The starting design is a nanobody that sits against helices and a neighbouring loop of its target, a DUF3151 domain-containing protein from Actinomycetes. All structures and binding effects here are computed predictions, not experimental measurements.

Target: MESYAYARTGYHRGLDALRRSGWKGHGPVPWEHEPNRGFLRALHALARAAQAIGEQDEYERCTQFLKDSSPAAAQTLG

Starting nanobody: QVQLVESGGGLVQPGGSLRLSCAASGFTIKYYNMAWFRQAPGKEREGVSWLFERQGYETYVDSVKDRFTISRHNANNTVYLQMNMLKPEDTAIYYCAASEDKGFDEGEEAYDYWGQGTQVTVSS

This is the structural model for those sequences.
Amino acid sequence: MESYAYARTGYHRGLDALRRSGWKGHGPVPWEHEPNRGFLRALHALARAAQAIGEQDEYERCTQFLKDSSPAAAQTLG
Amino acid sequence: QVQLVESGGGLVQPGGSLRLSCAASGFTIKYYNMAWFRQAPGKEREGVSWLFERQGYETYVDSVKDRFTISRHNANNTVYLQMNMLKPEDTAIYYCAASEDKGFDEGEEAYDYWGQGTQVTVSS
Repeated sequence: MESYAYARTGYHRGLDALRRSGWKGHGPVPWEHEPNRGFLRALHALARAAQAIGEQDEYERCTQFLKDSSPAAAQTLG
Repeated sequence: QVQLVESGGGLVQPGGSLRLSCAASGFTIKYYNMAWFRQAPGKEREGVSWLFERQGYETYVDSVKDRFTISRHNANNTVYLQMNMLKPEDTAIYYCAASEDKGFDEGEEAYDYWGQGTQVTVSS
């Protein structure tokens, strides 16, 4: 598992890219759209990293954000 | 009663550091977007740093990148702005703001609650 700091850097870059494309920070990020998968994987990795260091609130935020953004990704990445 | 109270401002020499605090009461910052804005004499108020809570994402105006760090401490309901490598151009009243919005809106129009401001003066 990547350290939390490394996972957060990748996640932040993914969000930078989504913001540049016009995403408002909420709403669907479909898993079936291949360019979204980097962000969705980074968000999943961040959730796992937060869990590993006992940051329960961060783990819950990330997990819920993943489910809200892409139920398909949440299912696939488990 | 919702209230934001800034502190930590003061006079500092160029290259110095200050840490601003924004203590919130009447609501829990954990669920809000938080931001710092500043207004220099004779200028319009501008955004400095934003913390987008739902996305766990922070960003900065270009002029302060790598020098300023926004953070929060949920247990004491406080947001911080660590300001390093301060320049005379950073002289301004700094305001803390909070938004119920769930997106990436950076404009002051998106912010519902405001503090009274704290003066930061960087004197050469």

Numbering runs sequentially along each chain, without an antibody scheme. The binder's CDR2 loop, from Arg54 to Glu58, lies against target residues including Arg8, His12, Arg19 and Arg61. From CDR3, Phe104 rests on the target loop spanning Trp23 to Gly25, and Glu106 pairs with target Arg19. In CDR1, Lys30 forms a salt bridge with target Asp57. Every mutation is in the binder, and each trial is compared with the working design, the best so far.

## Trial 1: positions 57 and 58

Q: Binder Tyr57 lies against target His12, Leu15, Asp16 and Arg19, hydrogen-bonding to the last two. Binder Glu58 pairs with target Arg8, and its backbone bonds to His12. What do Y57F and E58P do?

A: The modelled interaction gets weaker, with no reliable pose. Phenylalanine lacks the hydroxyl, while proline lacks both the charge and a backbone NH. Either change could be responsible.

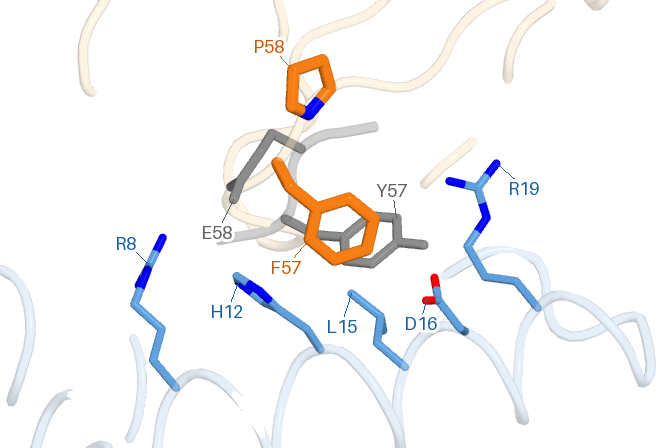
Y57F and E58P near target Arg8, His12, Asp16 and Arg19, with old side chains gray, new ones orange and target residues blue. Only one of the repeated predictions is pictured each time, with dashes for its possible hydrogen bonds; the description keeps to bonds found in a majority of the models.

## Trial 2: positions 54 and 57

Q: Binder Arg54 forms a salt bridge with target Asp68 and a backbone hydrogen bond to Arg61, while binder Tyr57 covers the helix around target Leu15. How do R54Y and Y57N fare?

A: The pair is predicted to weaken binding, and the binder's placement becomes uncertain. Losing a charge at 54 or a broad ring at 57 may explain this.

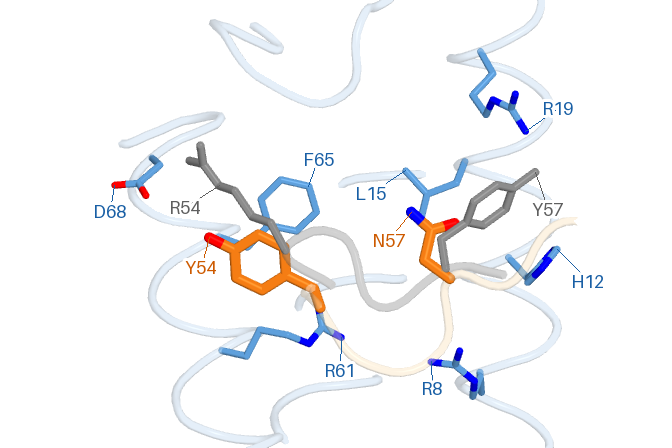
R54Y and Y57N, overlaid on the earlier pose, near target His12, Arg19, Arg61 and Asp68.

## Trial 3: positions 56 and 100

Q: Binder Gly56 hydrogen-bonds to target Arg8 through its backbone, and Glu100 in CDR3 has no lasting target contact. What follows from G56N and E100K?

A: The predicted effect is positive, and both mutations enter the working design. Asn56 keeps the backbone bond, adds a hydrogen bond to target Glu58 and rests against Arg61. Lys100 makes no lasting contact. Elsewhere, binder Thr59 gains a hydrogen bond to target Arg19, while binder Lys30 and Gln55 stop packing against target Asp57 and Gly25, respectively. The asparagine's contacts suggest a reason, but this trial cannot separate the mutations.

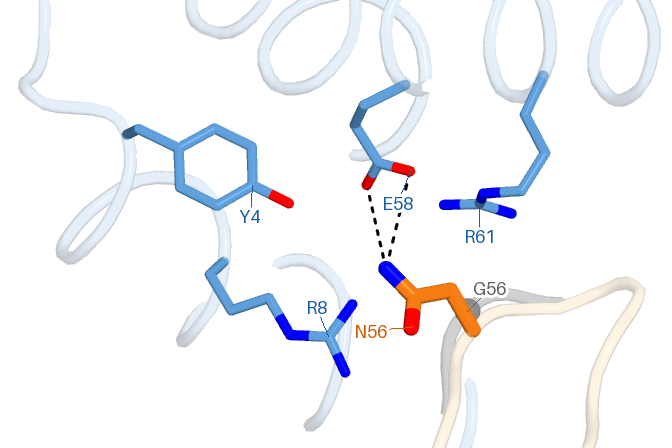
G56N with target Tyr4, Arg8, Glu58 and Arg61.

## Trial 4: position 56

Q: Binder Asn56 touches target Arg8, Glu58 and Arg61. What happens when N56G restores glycine while Lys100 stays?

A: The variant is less likely to bind, by the model. Gly56 only grazes target Tyr11 and Arg61. This isolates a benefit from Asn56, probably because its amide reaches target Glu58 and steadies the loop. Asn56 stays.

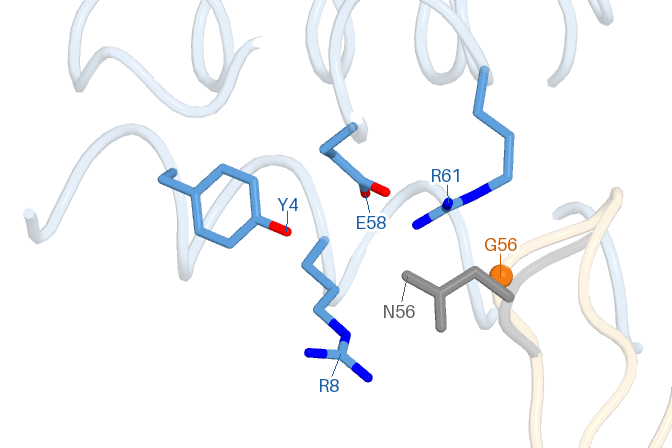
N56G with target Tyr4, Arg8, Glu58 and Arg61.

## Trial 5: position 55

Q: Binder Gln55 leans on target Phe65, hydrogen-bonds to the backbone of Gly25, and uses its own backbone to bond to Tyr11 and Arg61. What does Q55L do?

A: The modelled interaction gets stronger, so Leu55 is carried forward. It keeps the bonds to Tyr11 and Arg61 and nestles against both Trp23 and Phe65. These aromatic neighbours probably suit a compact nonpolar side chain better than an amide. Binder Arg54 also trades its salt bridge with target Asp68 for a hydrogen bond to the Gly25 backbone.

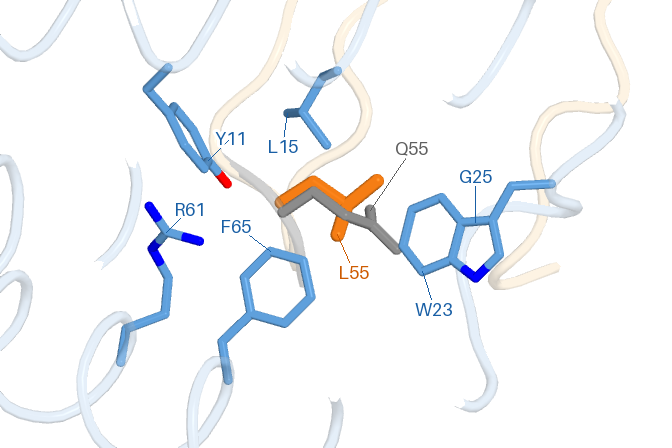
Q55L among target Tyr11, Trp23, Gly25 and Phe65.

## Trial 6: positions 59 and 105

Q: Binder Thr59 now only brushes target Arg19, and Asp105 in CDR3 has no persistent target contact. What comes of T59I and D105E?

A: Together they are predicted to strengthen binding, and both are kept. Ile59 packs against Arg19, while Glu105 forms no lasting contact. Binder Tyr57 gains a hydrogen bond to the backbone of target Asp16 and regains one to Arg19. Isoleucine may hold the arginine where the tyrosine can reach it, though a contribution from D105E cannot be excluded.

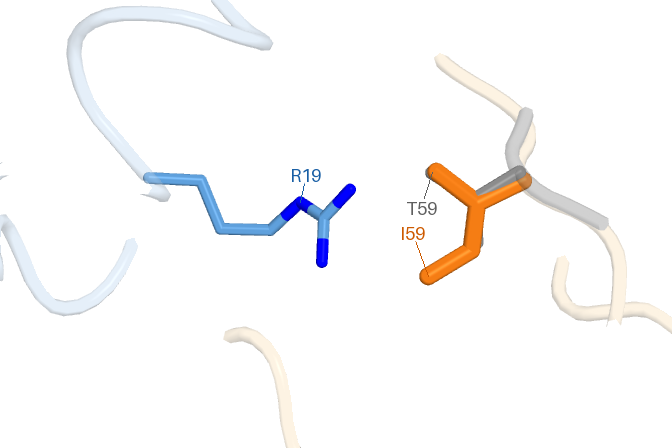
T59I beside target Arg19.

## Trial 7: positions 54 and 59

Q: Binder Arg54 hydrogen-bonds to target Gly25 and Arg61, and binder Ile59 rests on target Arg19. How does the design respond to R54L and I59N?

A: The predicted effect is strongly negative, and no dependable pose emerges. Leucine's side chain cannot hydrogen-bond to Gly25, and asparagine offers Arg19 less nonpolar surface. Either loss could matter.

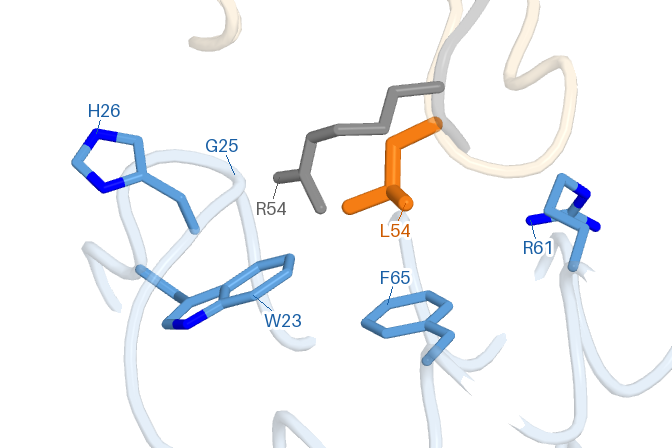
R54L, overlaid on the earlier pose, near target Trp23, Gly25, His26 and Arg61.

## Trial 8: positions 57 and 104

Q: Binder Tyr57 covers target His12, Leu15 and Asp16 and hydrogen-bonds to Asp16 and Arg19. Binder Phe104 lies against target Arg19, Trp23, Lys24 and Gly25, bonding backbone to backbone with Lys24. What about Y57I and F104Y?

A: By the model, this variant is far less likely to bind, and its position is unresolved. Isoleucine removes both ring and hydroxyl at 57, which may be enough. The added hydroxyl at 104 cannot be judged separately.

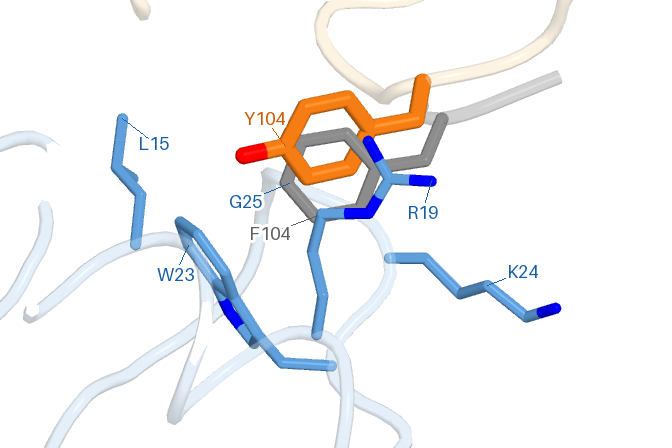
F104Y with target Leu15, Arg19, Trp23, Lys24 and Gly25.

## Trial 9: positions 55 and 57

Q: Binder Leu55 sits against target Trp23 and Phe65, and binder Tyr57 against His12, Leu15 and Asp16. What is the effect of L55D and Y57E?

A: The modelled interaction gets much weaker, leaving no trustworthy pose. Although the target offers several arginines, one new acid would face aromatic rings and the other would lie near target Asp16. Burial of charge and repulsion are both plausible costs.

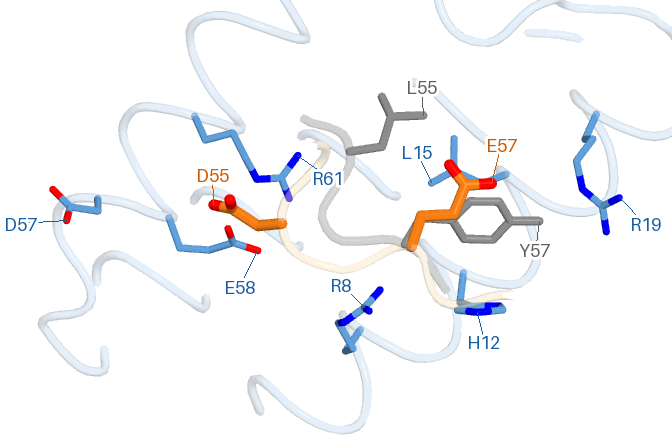
L55D and Y57E, overlaid on the earlier pose, near target Arg8, His12, Leu15, Arg19 and Arg61.

## Trial 10: positions 56 and 106

Q: Binder Asn56 hydrogen-bonds to target Arg8 and Glu58, and binder Glu106 forms a salt bridge with target Arg19. Where do N56V and E106D lead?

A: They are predicted to weaken binding sharply, and the model finds no convincing placement. Valine has no amide to offer target Glu58, and its branching may strain the loop. The shorter aspartate might also fall short of Arg19.

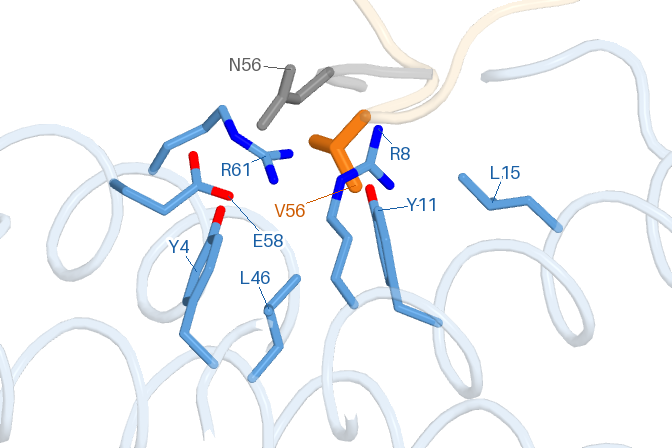
N56V, overlaid on the earlier pose, near target Arg8, Tyr11, Glu58 and Arg61.

## Trial 11: positions 55 and 57

Q: Binder Leu55 contacts target Trp23 and Phe65, while binder Tyr57 reaches Asp16 and Arg19. What do L55F and Y57T bring?

A: A large negative effect is predicted, with no settled pose. Threonine has a hydroxyl but is probably too short to replace tyrosine. Phenylalanine may crowd the leucine's site, although this pair cannot establish that.

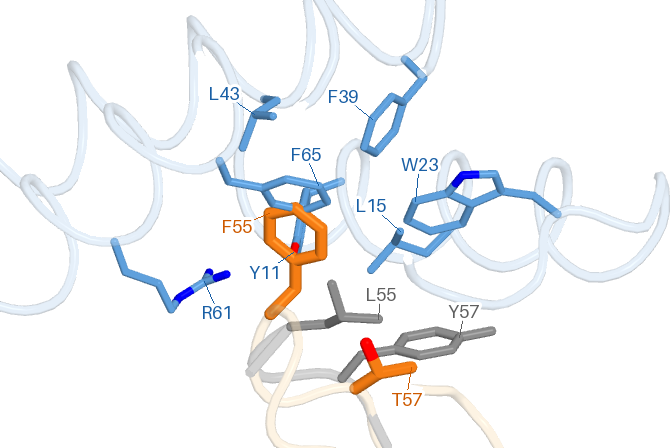
L55F and Y57T, overlaid on the earlier pose, near target Tyr11, Leu15, Trp23 and Phe65.

## Trial 12: positions 56 and 104

Q: Binder Asn56 bonds to target Arg8 and Glu58, and binder Phe104 rests on Arg19 and the Trp23 loop. How do N56E and F104H turn out?

A: The pair makes binding much less likely, by the model, and the complex cannot be placed reliably. Glutamate at 56 could repel target Glu58, while histidine offers a smaller, more polar ring for packing. Their shares are unknown.

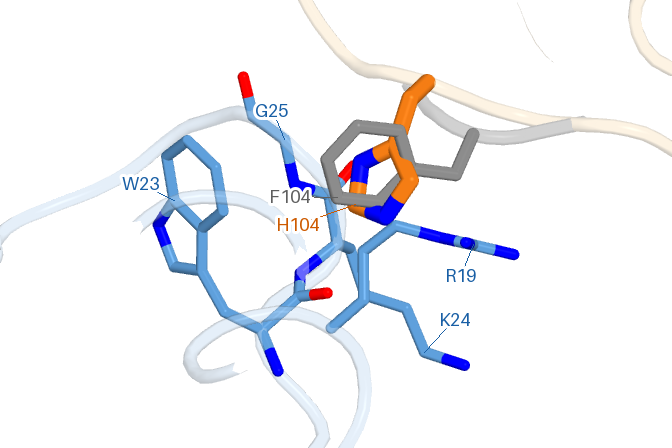
F104H with target Arg19, Trp23, Lys24 and Gly25.

## Trial 13: position 57

Q: Binder Tyr57 packs along the target helix and hydrogen-bonds to Asp16 and Arg19. What does Y57F do by itself?

A: The modelled interaction gets far weaker. Phe57 still lies against target His12, Leu15 and Asp16, but the hydrogen bonds vanish. Since only the hydroxyl is removed, those bonds appear central. This could also help explain the earlier results at position 57.

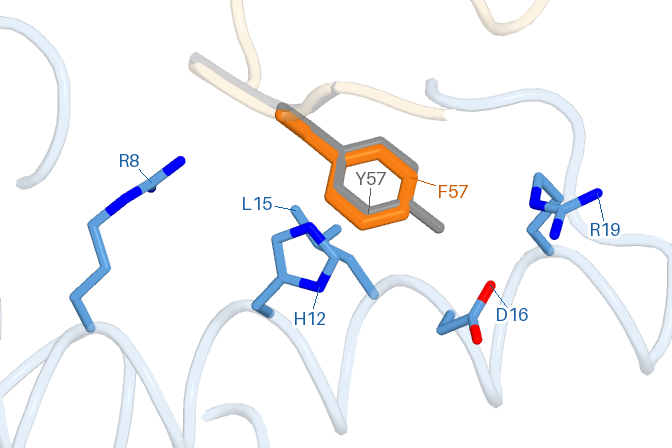
Y57F with target His12, Leu15, Asp16 and Arg19.

## Trial 14: position 59

Q: Binder Ile59 leans on target Arg19. What happens with I59F?

A: This mutation is predicted to weaken binding greatly. With no reliable pose, contacts cannot explain why. The larger ring may crowd Arg19, which also meets binder Tyr57, Phe104 and Glu106.

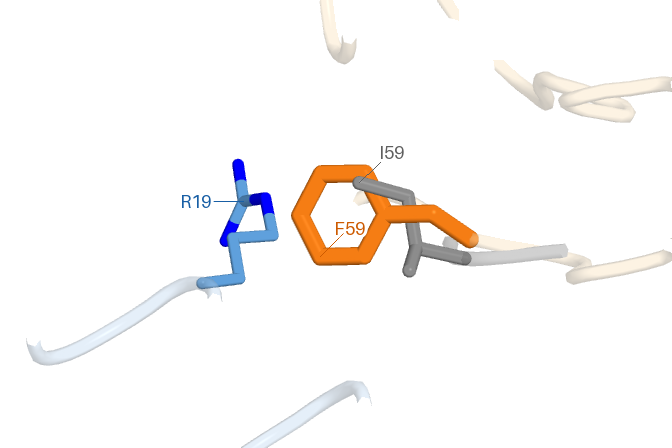
I59F beside target Arg19.

## Trial 15: position 59

Q: Binder Ile59 gives target Arg19 a nonpolar surface to rest on. How does I59D compare?

A: The predicted effect is negative. Asp59 does form a salt bridge with Arg19, but binder Tyr57 loses its hydrogen bonds to that arginine and to the backbone of target Asp16. The acid may draw Arg19 out of position, so the new bridge seems to cost more than it provides.

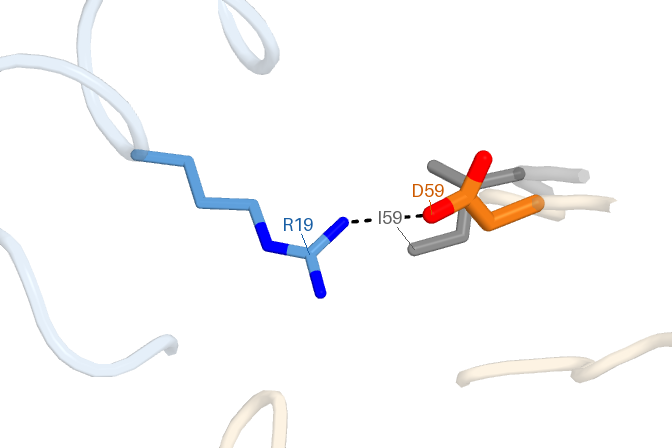
I59D beside target Arg19.

## Trial 16: positions 54 and 59

Q: Binder Arg54 bonds to target Gly25 and Arg61, and binder Ile59 contacts target Arg19. What results from R54T and I59F?

A: The variant is far less likely to bind, by the model, and has no dependable pose. I59F alone already brings a large predicted loss, so little can be concluded about threonine at 54.

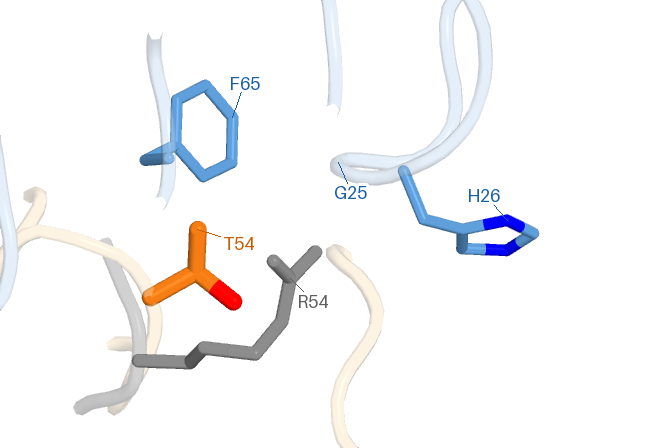
R54T near target Gly25, His26 and Phe65.

## What this target wants

The best design is the working design from trial 6, carrying Q55L, G56N, T59I, E100K and D105E. Its predicted binding is far stronger than the starting design's, with moderate confidence in the modelled interface.

Final nanobody: QVQLVESGGGLVQPGGSLRLSCAASGFTIKYYNMAWFRQAPGKEREGVSWLFERLNYEIYVDSVKDRFTISRHNANNTVYLQMNMLKPEDTAIYYCAASKDKGFEEGEEAYDYWGQGTQVTVSS

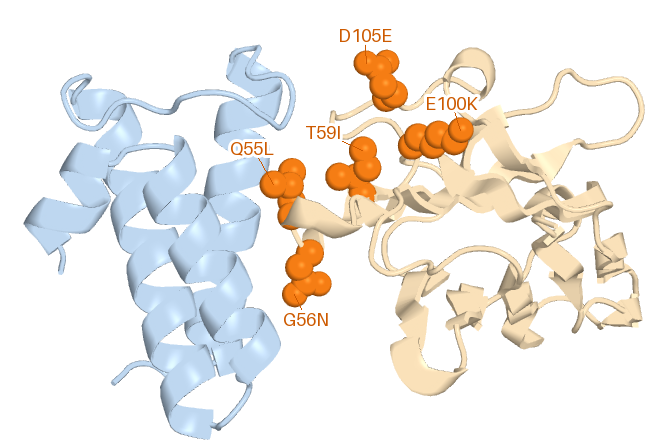
The final complex, with the target pale blue, the binder pale orange and side chains that differ from the start as orange spheres.

The predictions favor an interface carried by binder positions 54 to 59, supported by Phe104 and Glu106. Single mutations give the clearest guidance. Position 55 suits leucine, a nonpolar partner for target Trp23 and Phe65. Position 56 suits asparagine, whose amide reaches target Glu58. Position 57 needs tyrosine, with its ring on the helix and its hydroxyl at target Asp16 and Arg19. Position 59 suits isoleucine, a compact nonpolar support for Arg19.

The predictions also support keeping the binder's long, basic Arg54 near target Gly25, its acidic Glu58 and Glu106 opposite target Arg8 and Arg19, and its aromatic Phe104 on the Trp23 loop. These change only in paired mutations, so their individual importance is less certain. Lys100 and Glu105 have no demonstrated benefit of their own.

The changes to avoid, by the model, are removing the hydroxyl at 57, returning to glycine at 56, and placing a bulky ring or an acid at 59. Acids at 55 to 57 also look unfavorable, though only in pairs. Around target Arg19, the predictions favor preserving the existing packing and hydrogen bonds over adding another salt bridge.